Our target is a DUF3592 domain-containing protein from Xanthomonadaceae, or possibly one domain of it.

Its sequence is: MIFLGKPTRAKNALFAALCFLLSGMMFYSWAMFEGIPARTELRPASGRVTWVQDGKYGIKFALDGVPKSFDYASKGNAMGLVHDALSRPDRPVVTVLYDPSNPGGPIYSKDIYYGVFELSIAGKPFRSHVEIAEAWQTDENLAVWLGSFFVLGGIYLAWAAFHNRGAT

We start from this nanobody: QVQLQESGGGLVQPGGSLRLSCAASGSVSSKNVMGWYRQTPGNQRELVATITSGGSIDYADSLKGRFTISRENAENTVYLQMNSLKPEDTAIYYCKYVKLIGPHRNIPYWGQGTQVTVSS

A model of the two together, with the target as the first chain:
Amino acid sequence: MIFLGKPTRAKNALFAALCFLLSGMMFYSWAMFEGIPARTELRPASGRVTWVQDGKYGIKFALDGVPKSFDYASKGNAMGLVHDALSRPDRPVVTVLYDPSNPGGPIYSKDIYYGVFELSIAGKPFRSHVEIAEAWQTDENLAVWLGSFFVLGGIYLAWAAFHNRGAT
Amino acid sequence: QVQLQESGGGLVQPGGSLRLSCAASGSVSSKNVMGWYRQTPGNQRELVATITSGGSIDYADSLKGRFTISRENAENTVYLQMNSLKPEDTAIYYCKYVKLIGPHRNIPYWGQGTQVTVSS
């Protein structure tokens, strides 16, 4: 629903409070982000890609001879490059480093996917652990910009509630 | 909230065997990962083995072939069979239950640990 009524002191104060709450959640998310798993905690798996599926939260795929499914999370701007590399018709050998301790997957599905934190194609590095770590950090840093936006919006709405009085 | 009950630790001579078990109860889920970790004093906790509710298994490279993880999904219970035990396997063994609640979100629960001692 689009806001249709006149601004009032109560509405401005409510929206200011919501802005500060959202800002707090955004800054908390950013402050608590500890990065991706250390490279020493990851395990390798290799094989030729058997299937690739783009999803809202990442690229899902599997490797021949590996009884696990993998997820390259949609962080940063390399999704298209990764999709194209995994979909190559010559099906090169792909090596991933995955986290065996904390896999994920959609809650409405039985499927479990292992997060990928390094990707090599035909024995050559394609997405390094550092590059993936930076992609995750870049997306988390967006929370600072969103939090700042909500701080400023909250300050404006609080000021408007105090000075404008509005229709009560 | 998940509670973990560990059992099966103890003292054993080198070359011997032990079977650890861990039963999860409370707000368990059908989509989870159970596993075993071990820790010696002054060191970080290290992975021993994991098994998903779908049956996917991982072992630490140095333990492959000696240790076997299995699970009973109906009882939310995981087992670790430890064979050919060496003194370097002496550690506190912790059960871990990971409840999968989203694409990139989970909740880990840890057991209290059970001591395994391998000495002559």

The site centres on a proline-rich target loop, from Y98 to Y114, with R43 and K68 alongside. Numbering runs sequentially along each chain, without an antibody scheme. Every structure and binding effect I describe is computed, and none is measured. We compare each design with the baseline, the best so far.

## Design 1

We begin with three swaps: G to P at position 54, D to E at 58, and L to F at 100. Given these, the model would expect diminished binding.

In the baseline, binder G54 only grazes target I112, while L100 rests against target P103 and I112. Binder D58 forms salt bridges with target R43 and K68, hydrogen-bonds to Y98 and packs against P100. The new design cannot be placed reliably, and we cannot single out one swap.

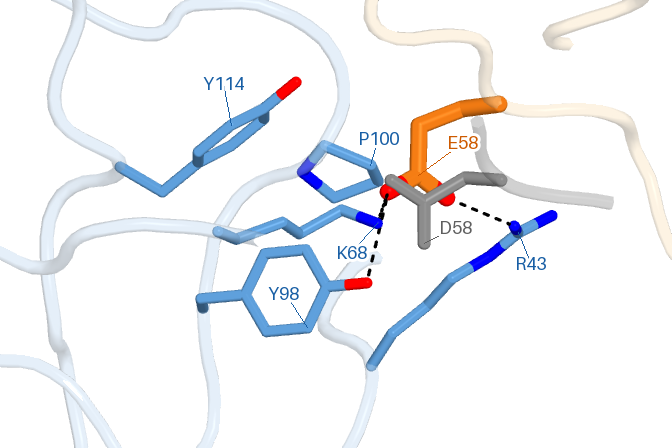
D to E at position 58, with the old side chain gray, the new one orange, and target residues including R43, K68 and Y98 blue. Throughout, dashed lines are the polar contacts of just the one model drawn; the text follows the consensus of the predictions, so the two can differ.

## Design 2

After V to Y at position 33, predicted affinity is far lower. This CDR1 valine sits against target P103, and with tyrosine no convincing complex emerges. The large ring may simply not fit.

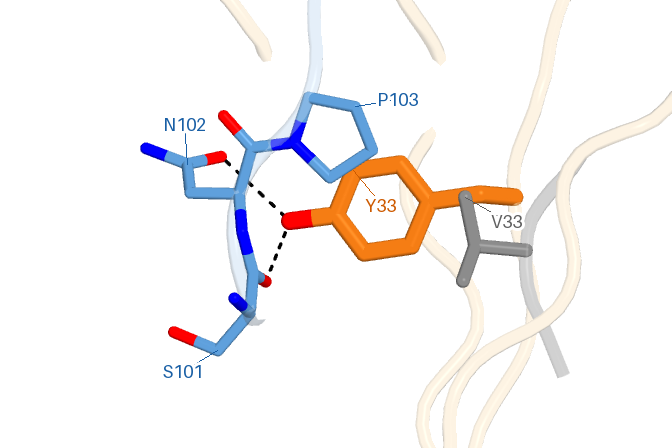
V to Y at position 33, beside target S101, N102 and P103.

## Design 3

Swapped into the baseline, D to S at position 58 severely impairs modelled binding, leaving the pose uncertain. Serine is short and neutral, so it presumably cannot replace this CDR2 aspartate between target R43 and K68.

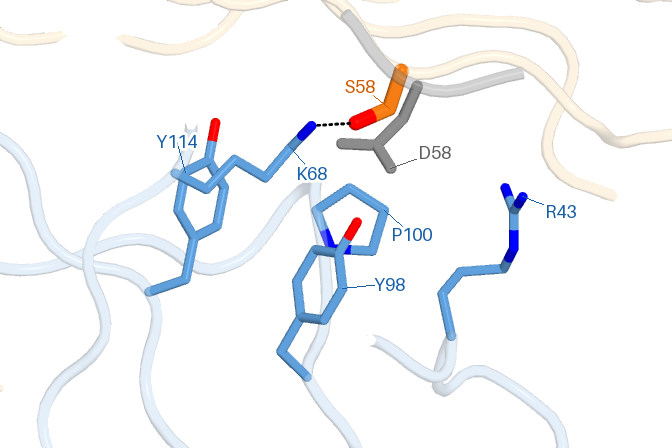
D to S at position 58, with target R43, K68 and Y98.

## Design 4

I'd call D to N at position 58 a heavy loser for predicted binding. Again we get no dependable pose. Asparagine keeps aspartate's size and can hydrogen-bond, which suggests that the negative charge matters.

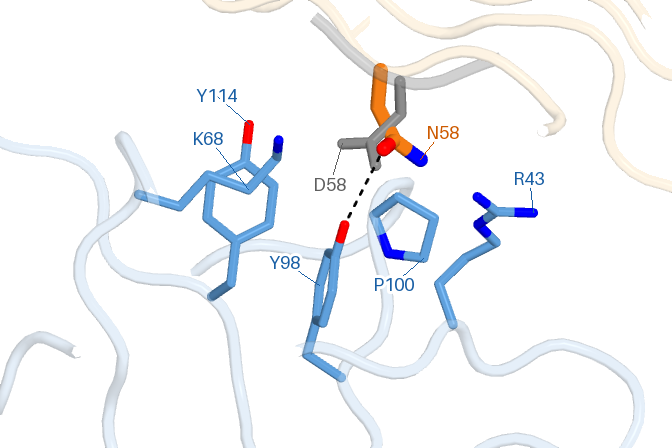
D to N at position 58, with target R43, K68 and Y98.

## Design 5

Given V to I at position 33, the model would expect greatly diminished binding. Isoleucine adds just one carbon, yet the complex becomes uncertain. Together with tyrosine, this suggests very little spare room against target P103.

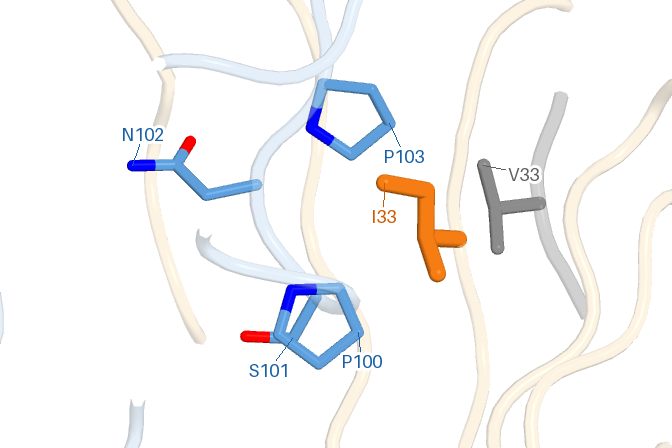
V to I at position 33, beside target P100 through P103.

## Design 6

After D to L at position 58, computed affinity is much lower, with no trustworthy pose. Leucine can pack, but offers neither salt bridges to target R43 and K68 nor a hydrogen bond to Y98. The site appears to need a carboxylate, and perhaps aspartate's exact reach, though we see glutamate only alongside other swaps.

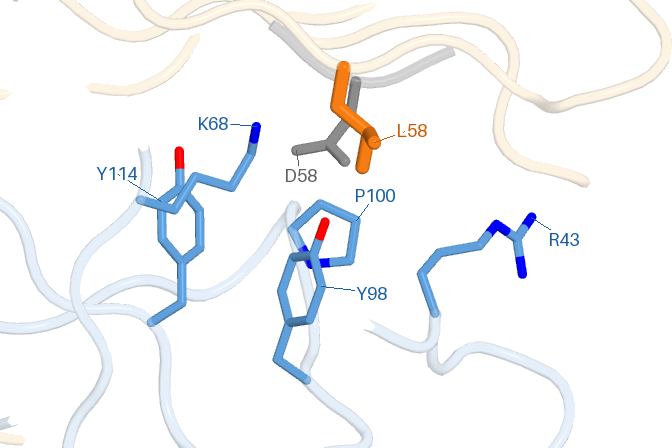
D to L at position 58, with target R43, K68 and Y98.

## Design 7

S to I at position 56, in CDR2, leaves predicted binding about the same. Serine's hydrogen bond to target Y114 gives way to packing against target K68. Binder L47 also loses touch with target P100, and binder I57 loses its backbone hydrogen bond to K68. Gains and losses may cancel, and we keep serine.

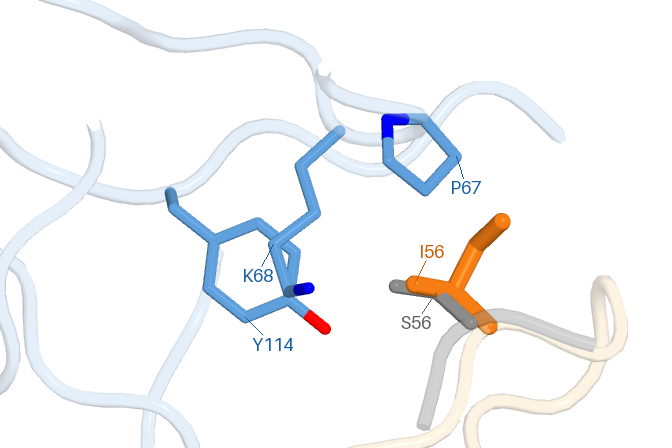
S to I at position 56, near target P67, K68 and Y114.

## Design 8

I'd call Y to D at position 59 a loser for modelled binding. The tyrosine's backbone hydrogen-bonds to target R43, whereas aspartate hardly reaches it. Binder S56 also loses its bond to target Y114. New contacts, including binder K96 with target N102, apparently do not compensate.

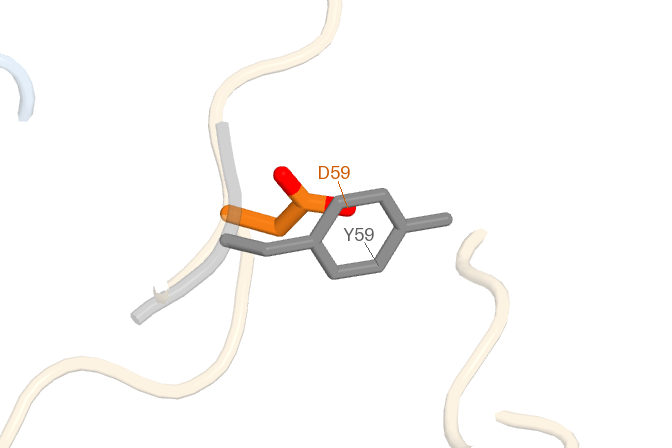
Y to D at position 59, with no target residue close enough to draw.

## Design 9

Given H to R at position 104, the model would expect improved binding, and this becomes our baseline.

The CDR3 histidine packs against target Y57 and A73 and hydrogen-bonds to D71. Arginine instead bonds to the backbone of target Y57 and lies against W136. Binder K31 gains packing on target K110, while binder P103 leaves target Y57. Arginine's length probably helps it combine a polar contact with packing on an aromatic ring.

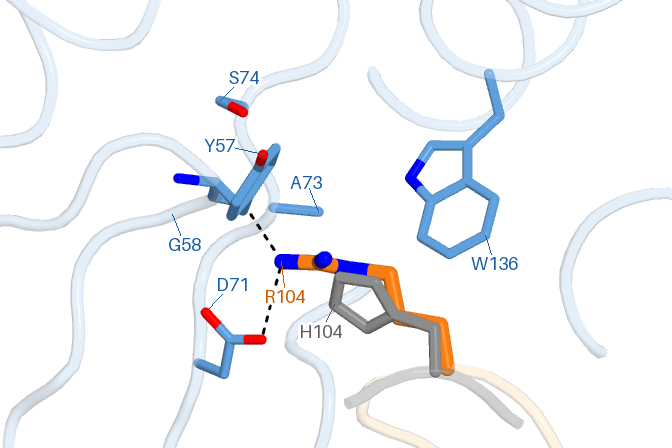
H to R at position 104, with target Y57, D71, A73 and W136.

## Design 10

After Y to F at position 59, predicted affinity is lower. The backbone hydrogen bond to target R43 survives, so the contacts don't explain this. Both replacements here lack tyrosine's hydroxyl, which might support the nanobody's own structure.

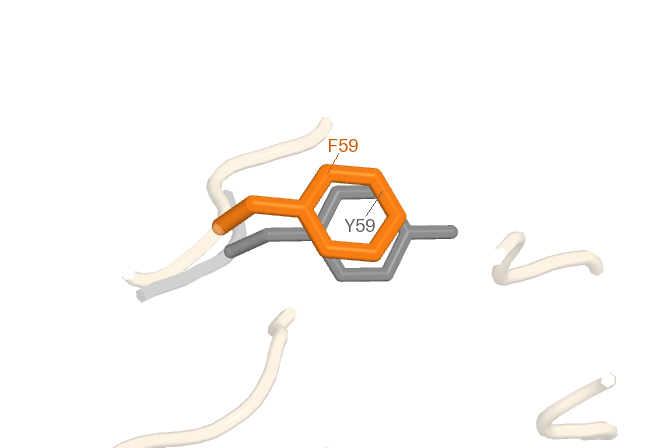
Y to F at position 59, with no target residue close enough to draw.

## Design 11

Swapped into the baseline together, K to G at position 31, G to E at 102, and R to L at 104 impair computed binding.

Binder K31 hydrogen-bonds to the target backbone at G105, P106, S109 and D111, while glycine merely brushes the loop. Binder E102 finds no lasting partner. L104 gives up the bond to target Y57 but nestles among F33, I36, P37, F117 and W136. Binder I57 also loses its bond to target K68. I suspect the missing lysine, but these swaps are not separated.

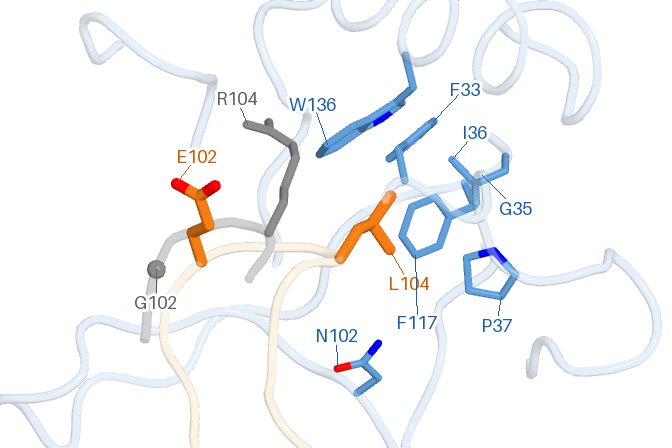
R to L at position 104 and G to E at 102, with the old binder laid onto the new pose near target F33, P37, F117 and W136.

## Design 12

Next come G to F at position 102, I to K at 107, and P to R at 108, all in CDR3. I'd call the trio a winner for predicted binding, and we carry all three forward.

Where glycine only skims the loop, binder F102 packs against target P103, G104 and G105. Binder R108 forms a salt bridge with target E34, where proline had no lasting contact. Binder position 107 stays unengaged. The pose shifts, bringing binder Y37 and R45 to target E41 and T40, while binder K31 loses its bonds to target G105, P106 and S109. Both the ring and the salt bridge plausibly help, but we cannot divide the credit.

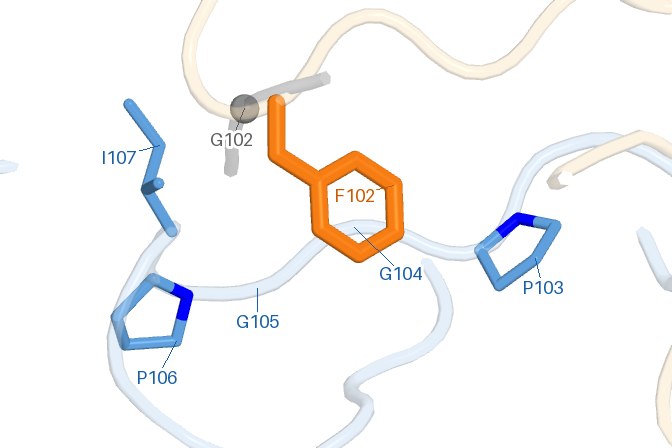
G to F at position 102, beside target P103 through I107.

## Design 13

Given P to K at position 103, the model would expect essentially unaltered binding. Both side chains only graze the target loop around G105, so little seems to be at stake. Proline stays.

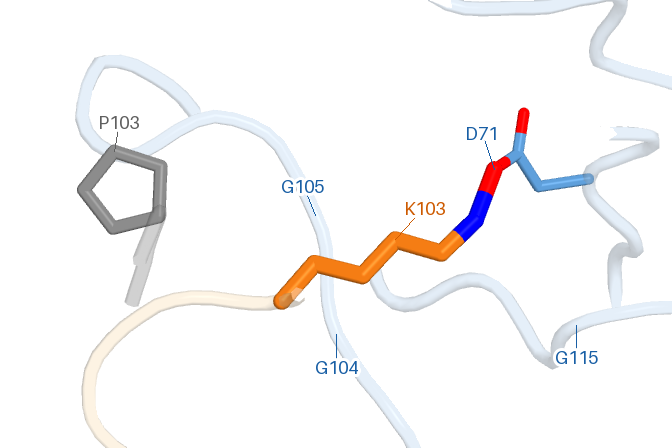
P to K at position 103, with the old binder laid onto the new pose near target D71, G104 and G105.

## Design 14

After N to I at position 32, predicted affinity is about the same. Neither residue holds a contact at this CDR1 position. Binder F102 gains packing on target I112, binder V98 loses it on target S101, and we keep asparagine.

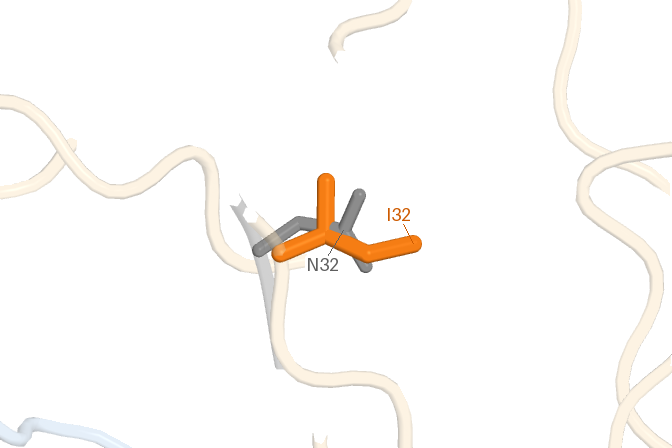
N to I at position 32, with no target residue close enough to draw.

## Design 15

Swapped into the baseline, R to K at position 108 boosts modelled binding, so we keep it.

Lysine retains the salt bridge to target E34 without arginine's packing. The pose shifts again, and the contacts with target T40 and E41 disappear. Binder K31 recovers its bonds to the backbone of target P106 and S109 and packs against I112. The slimmer lysine may let both charged anchors engage at once.

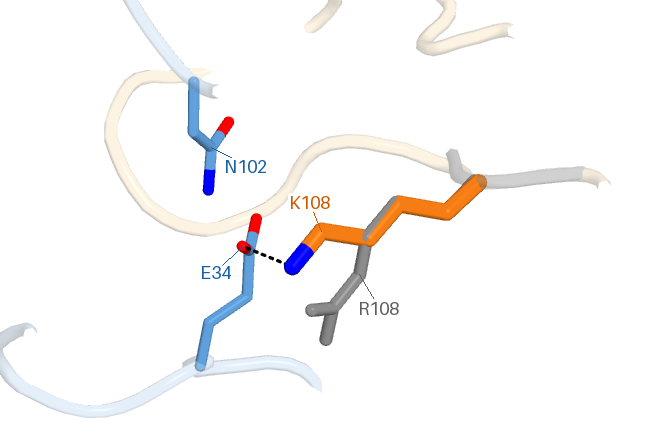
R to K at position 108, with the old binder laid onto the new pose near target E34 and N102.

## What this target wants

That last design is the best overall: QVQLQESGGGLVQPGGSLRLSCAASGSVSSKNVMGWYRQTPGNQRELVATITSGGSIDYADSLKGRFTISRENAENTVYLQMNSLKPEDTAIYYCKYVKLIFPRRNKKYWGQGTQVTVSS

It carries F102, R104, K107 and K108, and is predicted to bind far better than the start, with a confidently modelled interface.

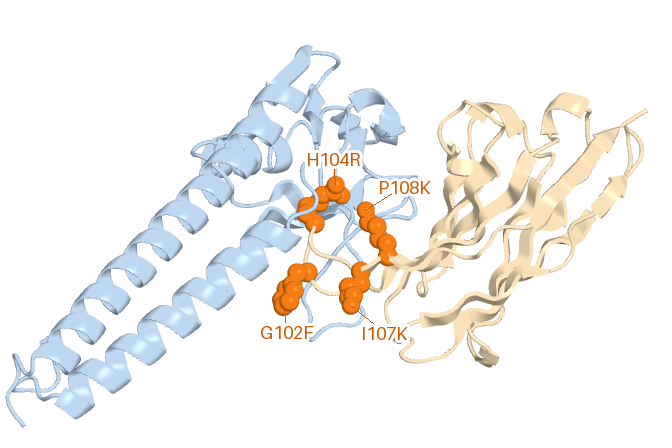
The whole final complex, with the target pale blue, the binder pale orange, and changed side chains as orange spheres.

On the binder's CDR1 and CDR2, the predictions favor what we start with: K31 reaching the target loop's backbone, a compact V33 against target P103, D58 engaging target K68 and Y98, and tyrosine at 59. Framework D61 pairs with target R43.

In CDR3, they favor long, positive side chains. In the final pose, binder R104 lies among target F33, P37, F117 and W136 and forms a salt bridge with D99. The unchanged binder R105 pairs with target E140, and binder K108 with target E34. Binder L100 and F102 supply hydrophobic packing along the target loop, although the benefits of F102 and K107 are never isolated.

Binder positions 32, 56 and 103 tolerate the swaps we see. The predictions argue against enlarging V33, neutralizing D58 or replacing Y59.